The starting design is a 63-residue minibinder whose two helices, joined by a loop, lie against a helical surface of a putative phospholipase C-beta-2 from Planctomycetota. Every structure here is computed, and each statement about binding is a prediction drawn from the modelled interface, not a measurement.

Target sequence: MTSQAQTVPEILRRIHSLYLQLDELRGRLMKGPRLAQAHQEQIRQAEKNLELTKKAHTEARMASHAKQLEYEQKLADIQRRKGRLLECDDNREYQLLKDQIAADEMAASVLADEAIELMARVEEMAVKVQEAEAAVAAAKETAARWQEEFARQEPIIRSDMAEVEKELKHLITQLDAMLPYEIKDLYQRTLRSKGSDALAPLRGEFCGGCNQHVPINMRSELICGKPIWCRSCGRLLYIADEGR

Starting binder sequence: MTELEKAGQKRWKEIRREALRKLKEEFKEAGLPPPSMKELKKMMKEAMKAYRAEMKVIKEAAQ

Structure prediction before any mutation:
């Protein structure tokens, strides 16, 4: 059965629901700036990591080049000593040079190993730079996608807020006509200043806002349709019955 | 790092180290001086090509 007239509890329940809807819509709207800042920080972190990775790549290239020069110098030393060995007349000197050449060849073999590993490290770091570049691009793409979606949703959210505010104004005007003039100023100020915090359902014997007990005489008056404020928190109480 | 990435890094290390060992032995057996940096760089490029070819086959077989 559709009701053509609304009671004070029904109007208060609807007003509270609309304030809660408005809180939700405002929360969604404020998400935009907050998440935009979070996305910019993510981009900044990715860019910092890219910079550090590029520096590590440069350092690896320098180490590789230094080792290559070290190896080349050792090869030149070996050639020089082999030349001197061919000119040697003294058995003691000959054996000393021969031992030095053997040591140099062992050192050269180690330097070749080290040079090859450093060249492999350079390639490894080159791949890591590419991965860091991709991470920056991905962070920027995610930020752009989010900004586009929010830009699409923002006018819808604002339109929904305007509709809720219109209905709220209508219901408050209707409530004003139904309540005693003695309390009009108080409840209008309370609703205007507190919004969703101005109202609470009666949940059993307790205020649904602060959970303090509501005396039986006040609950009886509330059931009779009289406006009742919670003595503990000052919220305007209403009956939270389904369909009422 | 995935198990595939770890296996690939280990395999790349094996390939380059074996290539270097073979190059050293070839030069020693031929009576040549130790390989120049030019020969080492050439060996690295060939080893990298071999590694990439091997990884391509493994990637295609995994699909």
């Amino acid at each position: 059965m559709t009701s053509q007239a609304q009671t004070v509890p029904e109007i208060l329940r609807r007003i509270h629901s609309l304030y809660l809807q408005l809180d939700e819509l405002r929360g969604r709207l404020m998400k935009g700036p907050r998440l935009a800042q979070a996305h910019q920080e993510q981009i900044r972190q990715a860019e910092k990591n890219l910079e550090l990775t590029k520096k590590a790549h440069t350092e690896a290239r320098m180490a590789s080049h230094a080792k290559q020069l070290e190896y080349e110098q050792k090869l030149a030393d070996i050639q020089r000593r082999k030349g001197r060995l061919l000119e040697c007349d003294d058995n003691r000197e000959y054996q000393l040079l021969k031992d030095q050449i053997a040591a140099d060849e062992m050192a050269a073999s180690v330097l070749a190993d080290e040079a090859i590993e450093l060249m492999a490290r350079v390639e490894e770091m080159a791949v890591k730079v590419q991965e860091a570049e991709a991470a920056v691009a991905a962070a920027k793409e995610t930020a752009a996608r989010w900004q586009e979606e929010f830009a699409r949703q923002e006018p819808i959210i604002r339109s929904d807020m305007a509709e809720v505010e219109k209905e709220l104004k209508h219901l408050i005007t209707q409530l004003d006509a139904m309540l005693p003039y003695e309390i009009k100023d108080l409840y209008q100020r309370t609703l205007r200043s507190k919004g969703s915090d101005a109202l609470a359902p009666l949940r059993g014997e307790f205020c649904g806002g602060c959970n303090q007990h509501v005396p039986i005489n006040m609950r009886s008056e509330l059931i009779c349709g009289k406006p009742i404020w919670c003595r503990s928190c000052g919220r305007l109480l209403y009956i939270a019955d389904e369909g009422r | 790092m995935t198990e595939l990435e770890k296996a690939g890094q280990k395999r790349w290390k094996e390939i380059r180290r074996e290539a270097l060992r073979k190059l050293k032995e070839e030069f020693k057996e031929a009576g040549l001086p130790p390989p120049s940096m030019k020969e080492l760089k050439k060996m690295m490029k060939e080893a990298m090509k071999a590694y990439r070819a091997e990884m391509k086959v493994i990637k295609e077989a995994a699909q």

On the binder's first helix, R16 and R17 form salt bridges with target E117, L20 rests on target D113 and I116, and K24 pairs with D113 while hydrogen bonding to target S109. In the loop, P34 meets target L75, and the backbone of P35 hydrogen bonds to target Y71. On the second helix, M37, L40 and K41 gather around target Q68 and Y71, M43 and M44 cover target I116, and M48 reaches target E123. This design is the first baseline, and any design that improves on the baseline replaces it.

## P35Q

What happens when the binder's loop proline P35 becomes glutamine?

Predicted affinity decreases sharply. The backbone of P35 hydrogen bonds to target Y71, whereas the Q35 design cannot be placed reliably on the target. Glutamine has the same backbone carbonyl, so the likely loss is the proline ring, which restricts the backbone and may hold the loop in shape. The baseline stays.

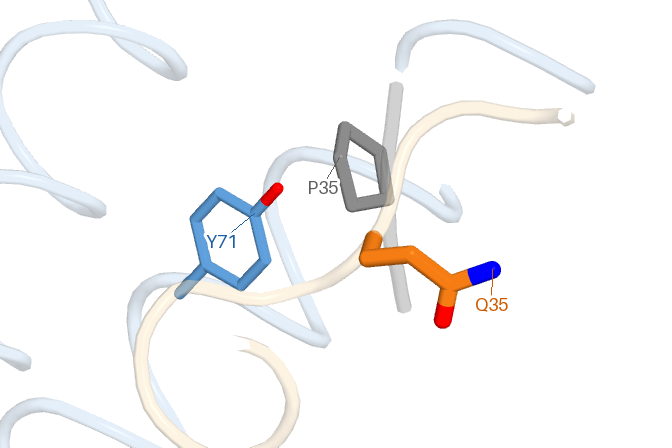
P35Q laid onto the baseline pose near target Y71, with the old side chain in gray, the new one in orange and target residues in blue. Dashes in these pictures mark polar contacts in a single prediction; the description keeps to bonds found in a majority of the models.

## M37H

How does the design fare with histidine in place of M37, on the binder's second helix?

This substitution is expected to reduce affinity greatly. M37 fits among target Q68, Y71, E72 and M119, and with histidine no dependable binding arrangement emerges. A rigid, polar ring probably cannot follow this surface as a flexible, nonpolar methionine does. M37 is kept.

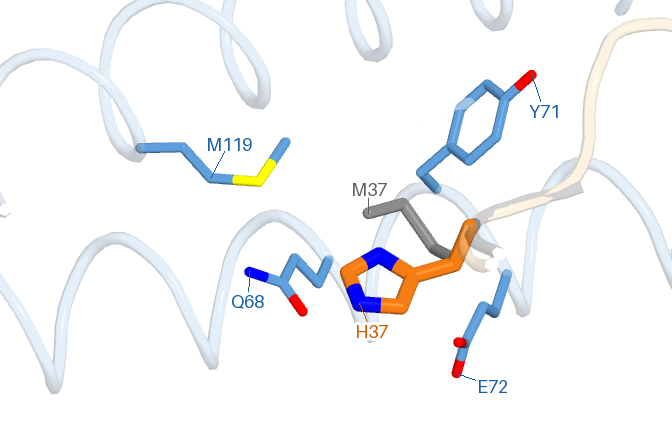
M37H laid onto the baseline pose, with target Q68, Y71, E72 and M119.

## L20I

Does it matter if L20, on the binder's first helix, becomes its isomer isoleucine?

Here it brings a large decrease in predicted affinity. Leucine lies against target D113 and I116, but the I20 design has no trustworthy placement from which to read new contacts. Isoleucine branches closer to the backbone, which might disturb the fit in this particular sequence, though that is only a tentative explanation. Leucine remains.

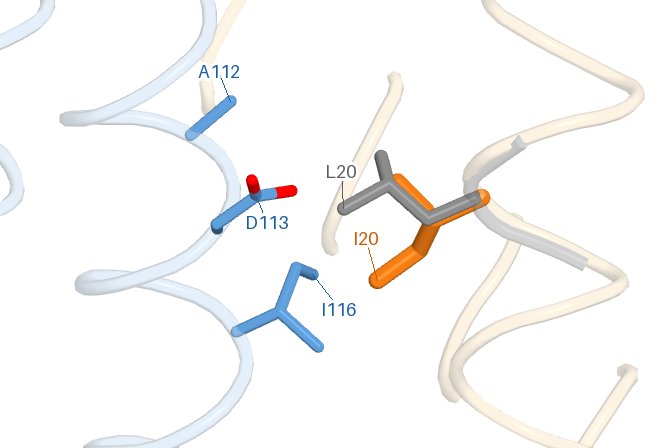
L20I laid onto the baseline pose, with target A112, D113 and I116.

## Q9M

What follows from replacing Q9, on the binder's first helix, with methionine?

Predicted affinity increases. Both side chains only graze target E124, and elsewhere binder M37 loses its contact with target M119, so the contacts do not explain the gain. Methionine suits helices well and may help the binder's own fold. Q9M enters the baseline.

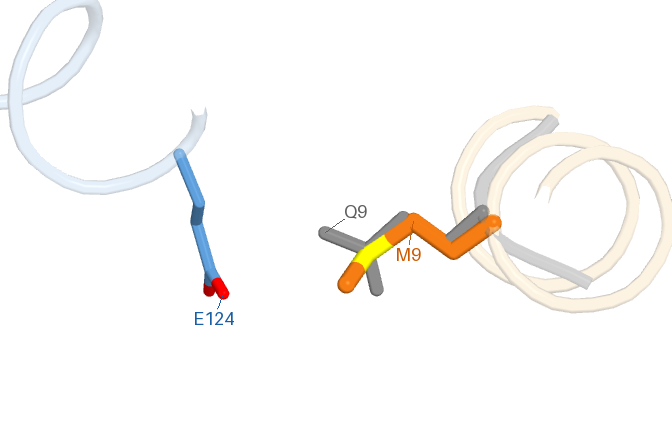
Q9M beside target E124.

## K41R

With M9 in place, what does exchanging the binder's K41 for arginine do?

The exchange is expected to enhance affinity. In the current baseline, this second-helix lysine hydrogen bonds to target Q68 and leans on target M119, and arginine does the same. Its broader guanidinium group offers more hydrogen-bonding geometries, but no new contact accounts for the result. The baseline now carries Q9M and K41R.

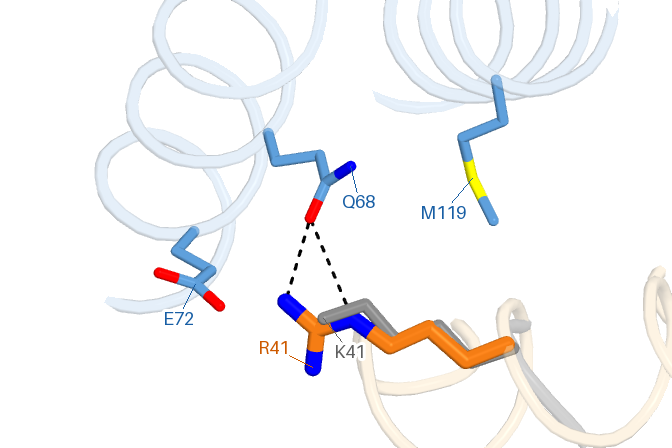
K41R with target Q68, E72 and M119.

## M37T

How does threonine compare with methionine at binder position 37?

Predicted affinity decreases steeply. M37 sits against target Q68, Y71 and E72, while the position of the T37 design on the target is uncertain. Threonine and histidine differ in shape, yet both are more polar and less flexible than methionine, which suggests that this site favors a long, pliable, nonpolar chain. The substitution is dropped.

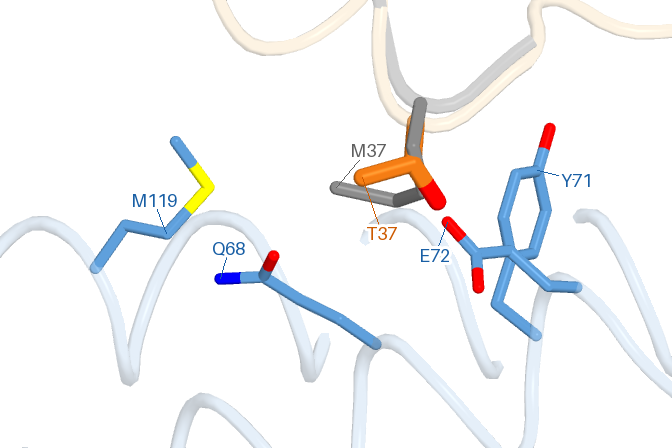
M37T laid onto the baseline pose, with target Q68, Y71, E72 and M119.

## E29K

What is the effect of E29K, a charge reversal on the binder's first helix?

An increase in predicted affinity follows. Neither residue keeps a steady contact with the target, so no direct interaction explains it. The target site is rich in acidic residues, including E72, E105, D113 and E117, and a more positive binder may be attracted at longer range. E29K joins Q9M and K41R in the baseline.

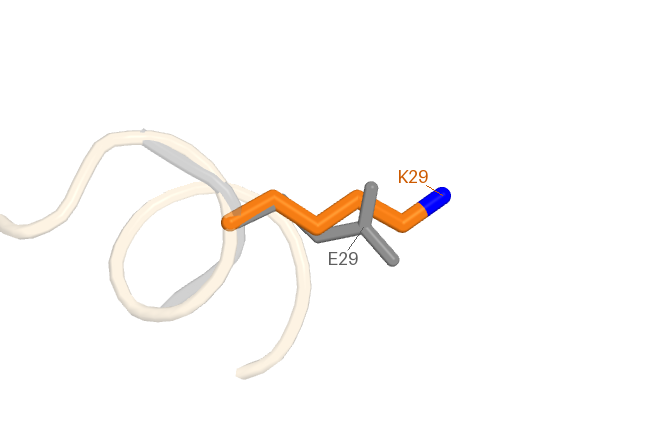
E29K, with no target residue near enough to be drawn.

## R16K

What happens when the binder's R16 becomes lysine, keeping its positive charge?

Predicted affinity decreases. From the first helix, both side chains lie across target I116 and A120 and form a salt bridge with target E117. Lysine may make these interactions with poorer geometry, but the contacts themselves show no reason for the decline. R16 stays.

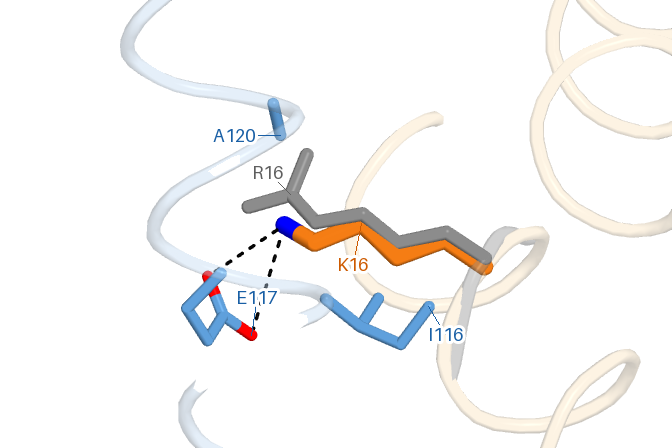
R16K with target I116, E117 and A120.

## R16S

And if the same arginine becomes a small, uncharged serine?

Predicted affinity is about the same. S16 loses the salt bridge to target E117 and only brushes target I116 and A120. Elsewhere, binder M9 settles against target E124 and binder W12 hydrogen bonds to the backbone of target A120, while binder R41 leaves target M119 and binder E5 approaches the like-charged target E131.

These gains and losses may cancel. Since lysine keeps the salt bridge and fares worse than serine, that bridge alone cannot be what decides the outcome here. The baseline keeps arginine.

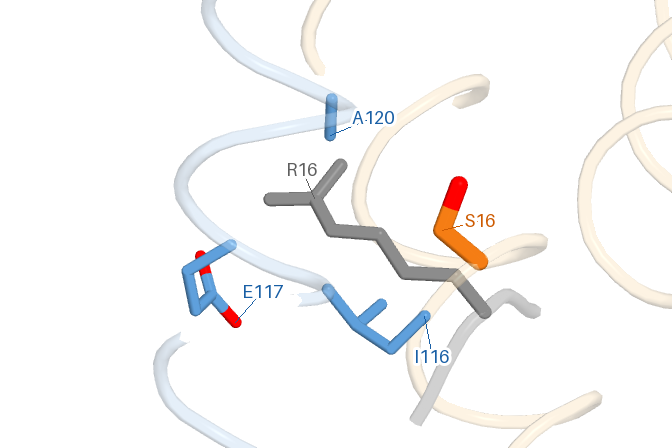
R16S with target I116, E117 and A120.

## R17K

How does the design respond to lysine at the neighboring binder position, R17?

Little change in affinity is expected. Although R17 forms a salt bridge with target E117 in the starting design, it makes only glancing contact in the current baseline, as does K17. A marginal contact plausibly leaves little to distinguish the two positive side chains. R17 is retained.

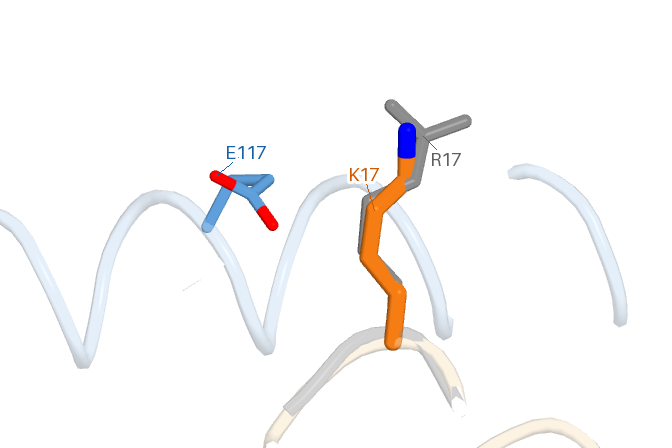
R17K beside target E117.

## L20I on the current baseline

What does L20I do in a binder that carries Q9M, E29K and K41R?

This time predicted affinity holds roughly steady. Isoleucine keeps leucine's contact with target I116 and trades target D113 for A112, while binder M48 gains contact with target E123. The earlier large decrease therefore cannot mean that isoleucine never fits here. The three accumulated substitutions may make the interface more tolerant, though none can be singled out. With no gain, L20 stays.

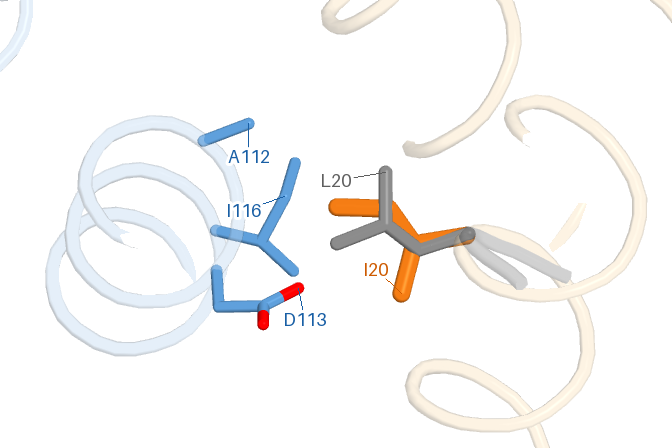
L20I with target A112, D113 and I116.

## R41K

What happens if binder R41 returns to its original lysine?

The reversal leaves predicted affinity essentially unchanged. Either residue hydrogen bonds to target Q68 and rests against target M119. Arginine's earlier advantage is not apparent now that E29K is present, so it may depend on the surrounding sequence or be less robust than it first seemed. R41 remains in the baseline.

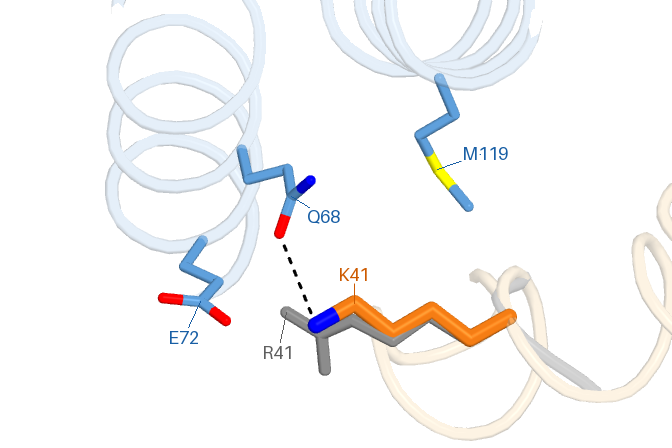
R41K with target Q68, E72 and M119.

## L40I

How does isoleucine fare in place of L40, on the binder's second helix?

The design is expected to bind about as well as the baseline. Both isomers contact target Y71, although binder M43 loses touch with target I116, and binder M44 with target A120. The aromatic ring seems to accept either nonpolar partner, and the nearby losses carry no evident cost. L40 is kept.

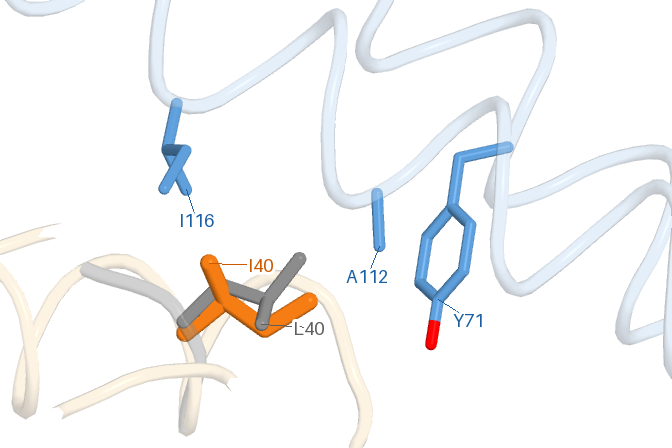
L40I with target Y71, A112 and I116.

## P35I

What comes of replacing the binder's loop residue P35 with isoleucine?

A large reduction in affinity is expected. The baseline has the backbone hydrogen bond from P35 to target Y71, while the I35 design yields no reliable model of the complex. Polar glutamine and nonpolar isoleucine fare alike, which supports the inference that proline matters for the shape it gives the loop. The baseline stands.

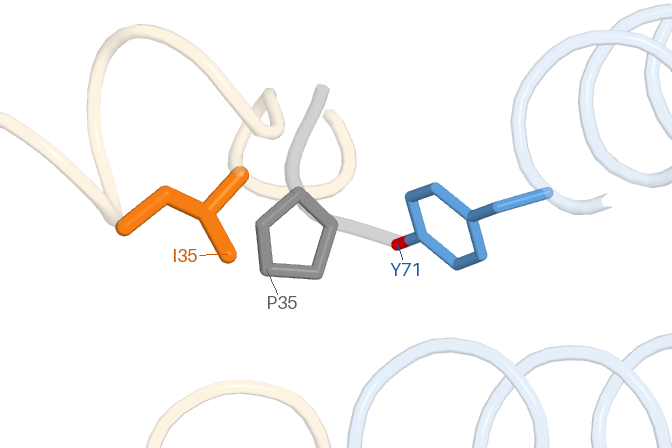
P35I laid onto the baseline pose near target Y71.

## L20P

What does proline do at binder position 20, within the first helix?

Predicted affinity decreases. P20 still touches target I116 but lacks leucine's contact with target D113. Binder R16 shifts off I116 to lie against target E117 and form a salt bridge with target E124, and target M119 exchanges binder R41 for M37. Proline has no amide hydrogen to donate within a helix, so a local distortion could explain this rearrangement. The substitution is not adopted.

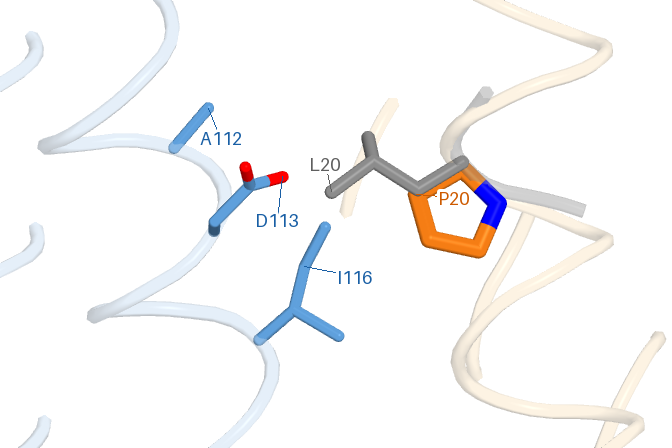
L20P with target A112, D113 and I116.

## The resulting design

The best design overall carries Q9M, E29K and K41R, and its predicted affinity is far higher than that of the starting design. Its interface is modelled with confidence.

Final binder sequence: MTELEKAGMKRWKEIRREALRKLKEEFKKAGLPPPSMKELRKMMKEAMKAYRAEMKVIKEAAQ

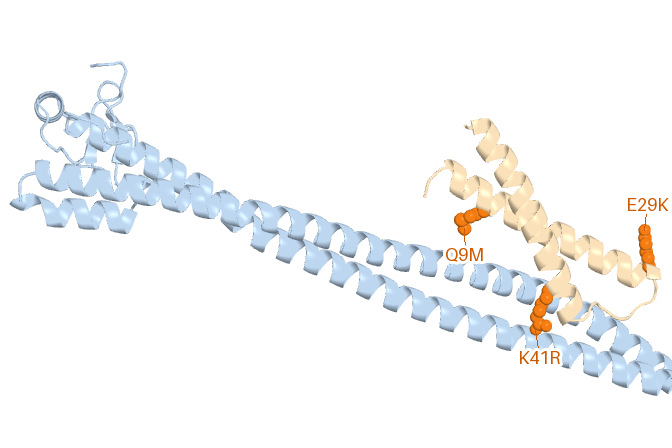
The whole final complex, with the target in pale blue, the binder in pale orange and the side chains changed by Q9M, E29K and K41R as orange spheres.

## What this target wants

The predictions favor a binder that covers target Y71 and the patch formed by I116, M119 and A120 with nonpolar side chains. The clearest preferences are for proline at binder position 35, whose backbone hydrogen bonds to Y71, and flexible methionine at 37. Binder L20, L40, M43 and M44 complete the cover, with P34 against target L75. Isoleucine is tolerated at 40, but at 20 only in the improved sequence.

Around this core, the modelled interface uses positive binder residues: K24 at target S109 and D113, R16 at target E117, and arginine or lysine at 41 for target Q68. Serine can stand in at 16, and lysine at 17. The roles of K24, P34, M43 and M44 rest on modelled contacts alone, since none is varied. Methionine at 9 and lysine at 29 are also favored despite little or no target contact, so positions outside the core deserve attention.

The predictions disfavor glutamine or isoleucine at binder position 35, histidine or threonine at 37, proline at 20 and lysine at 16.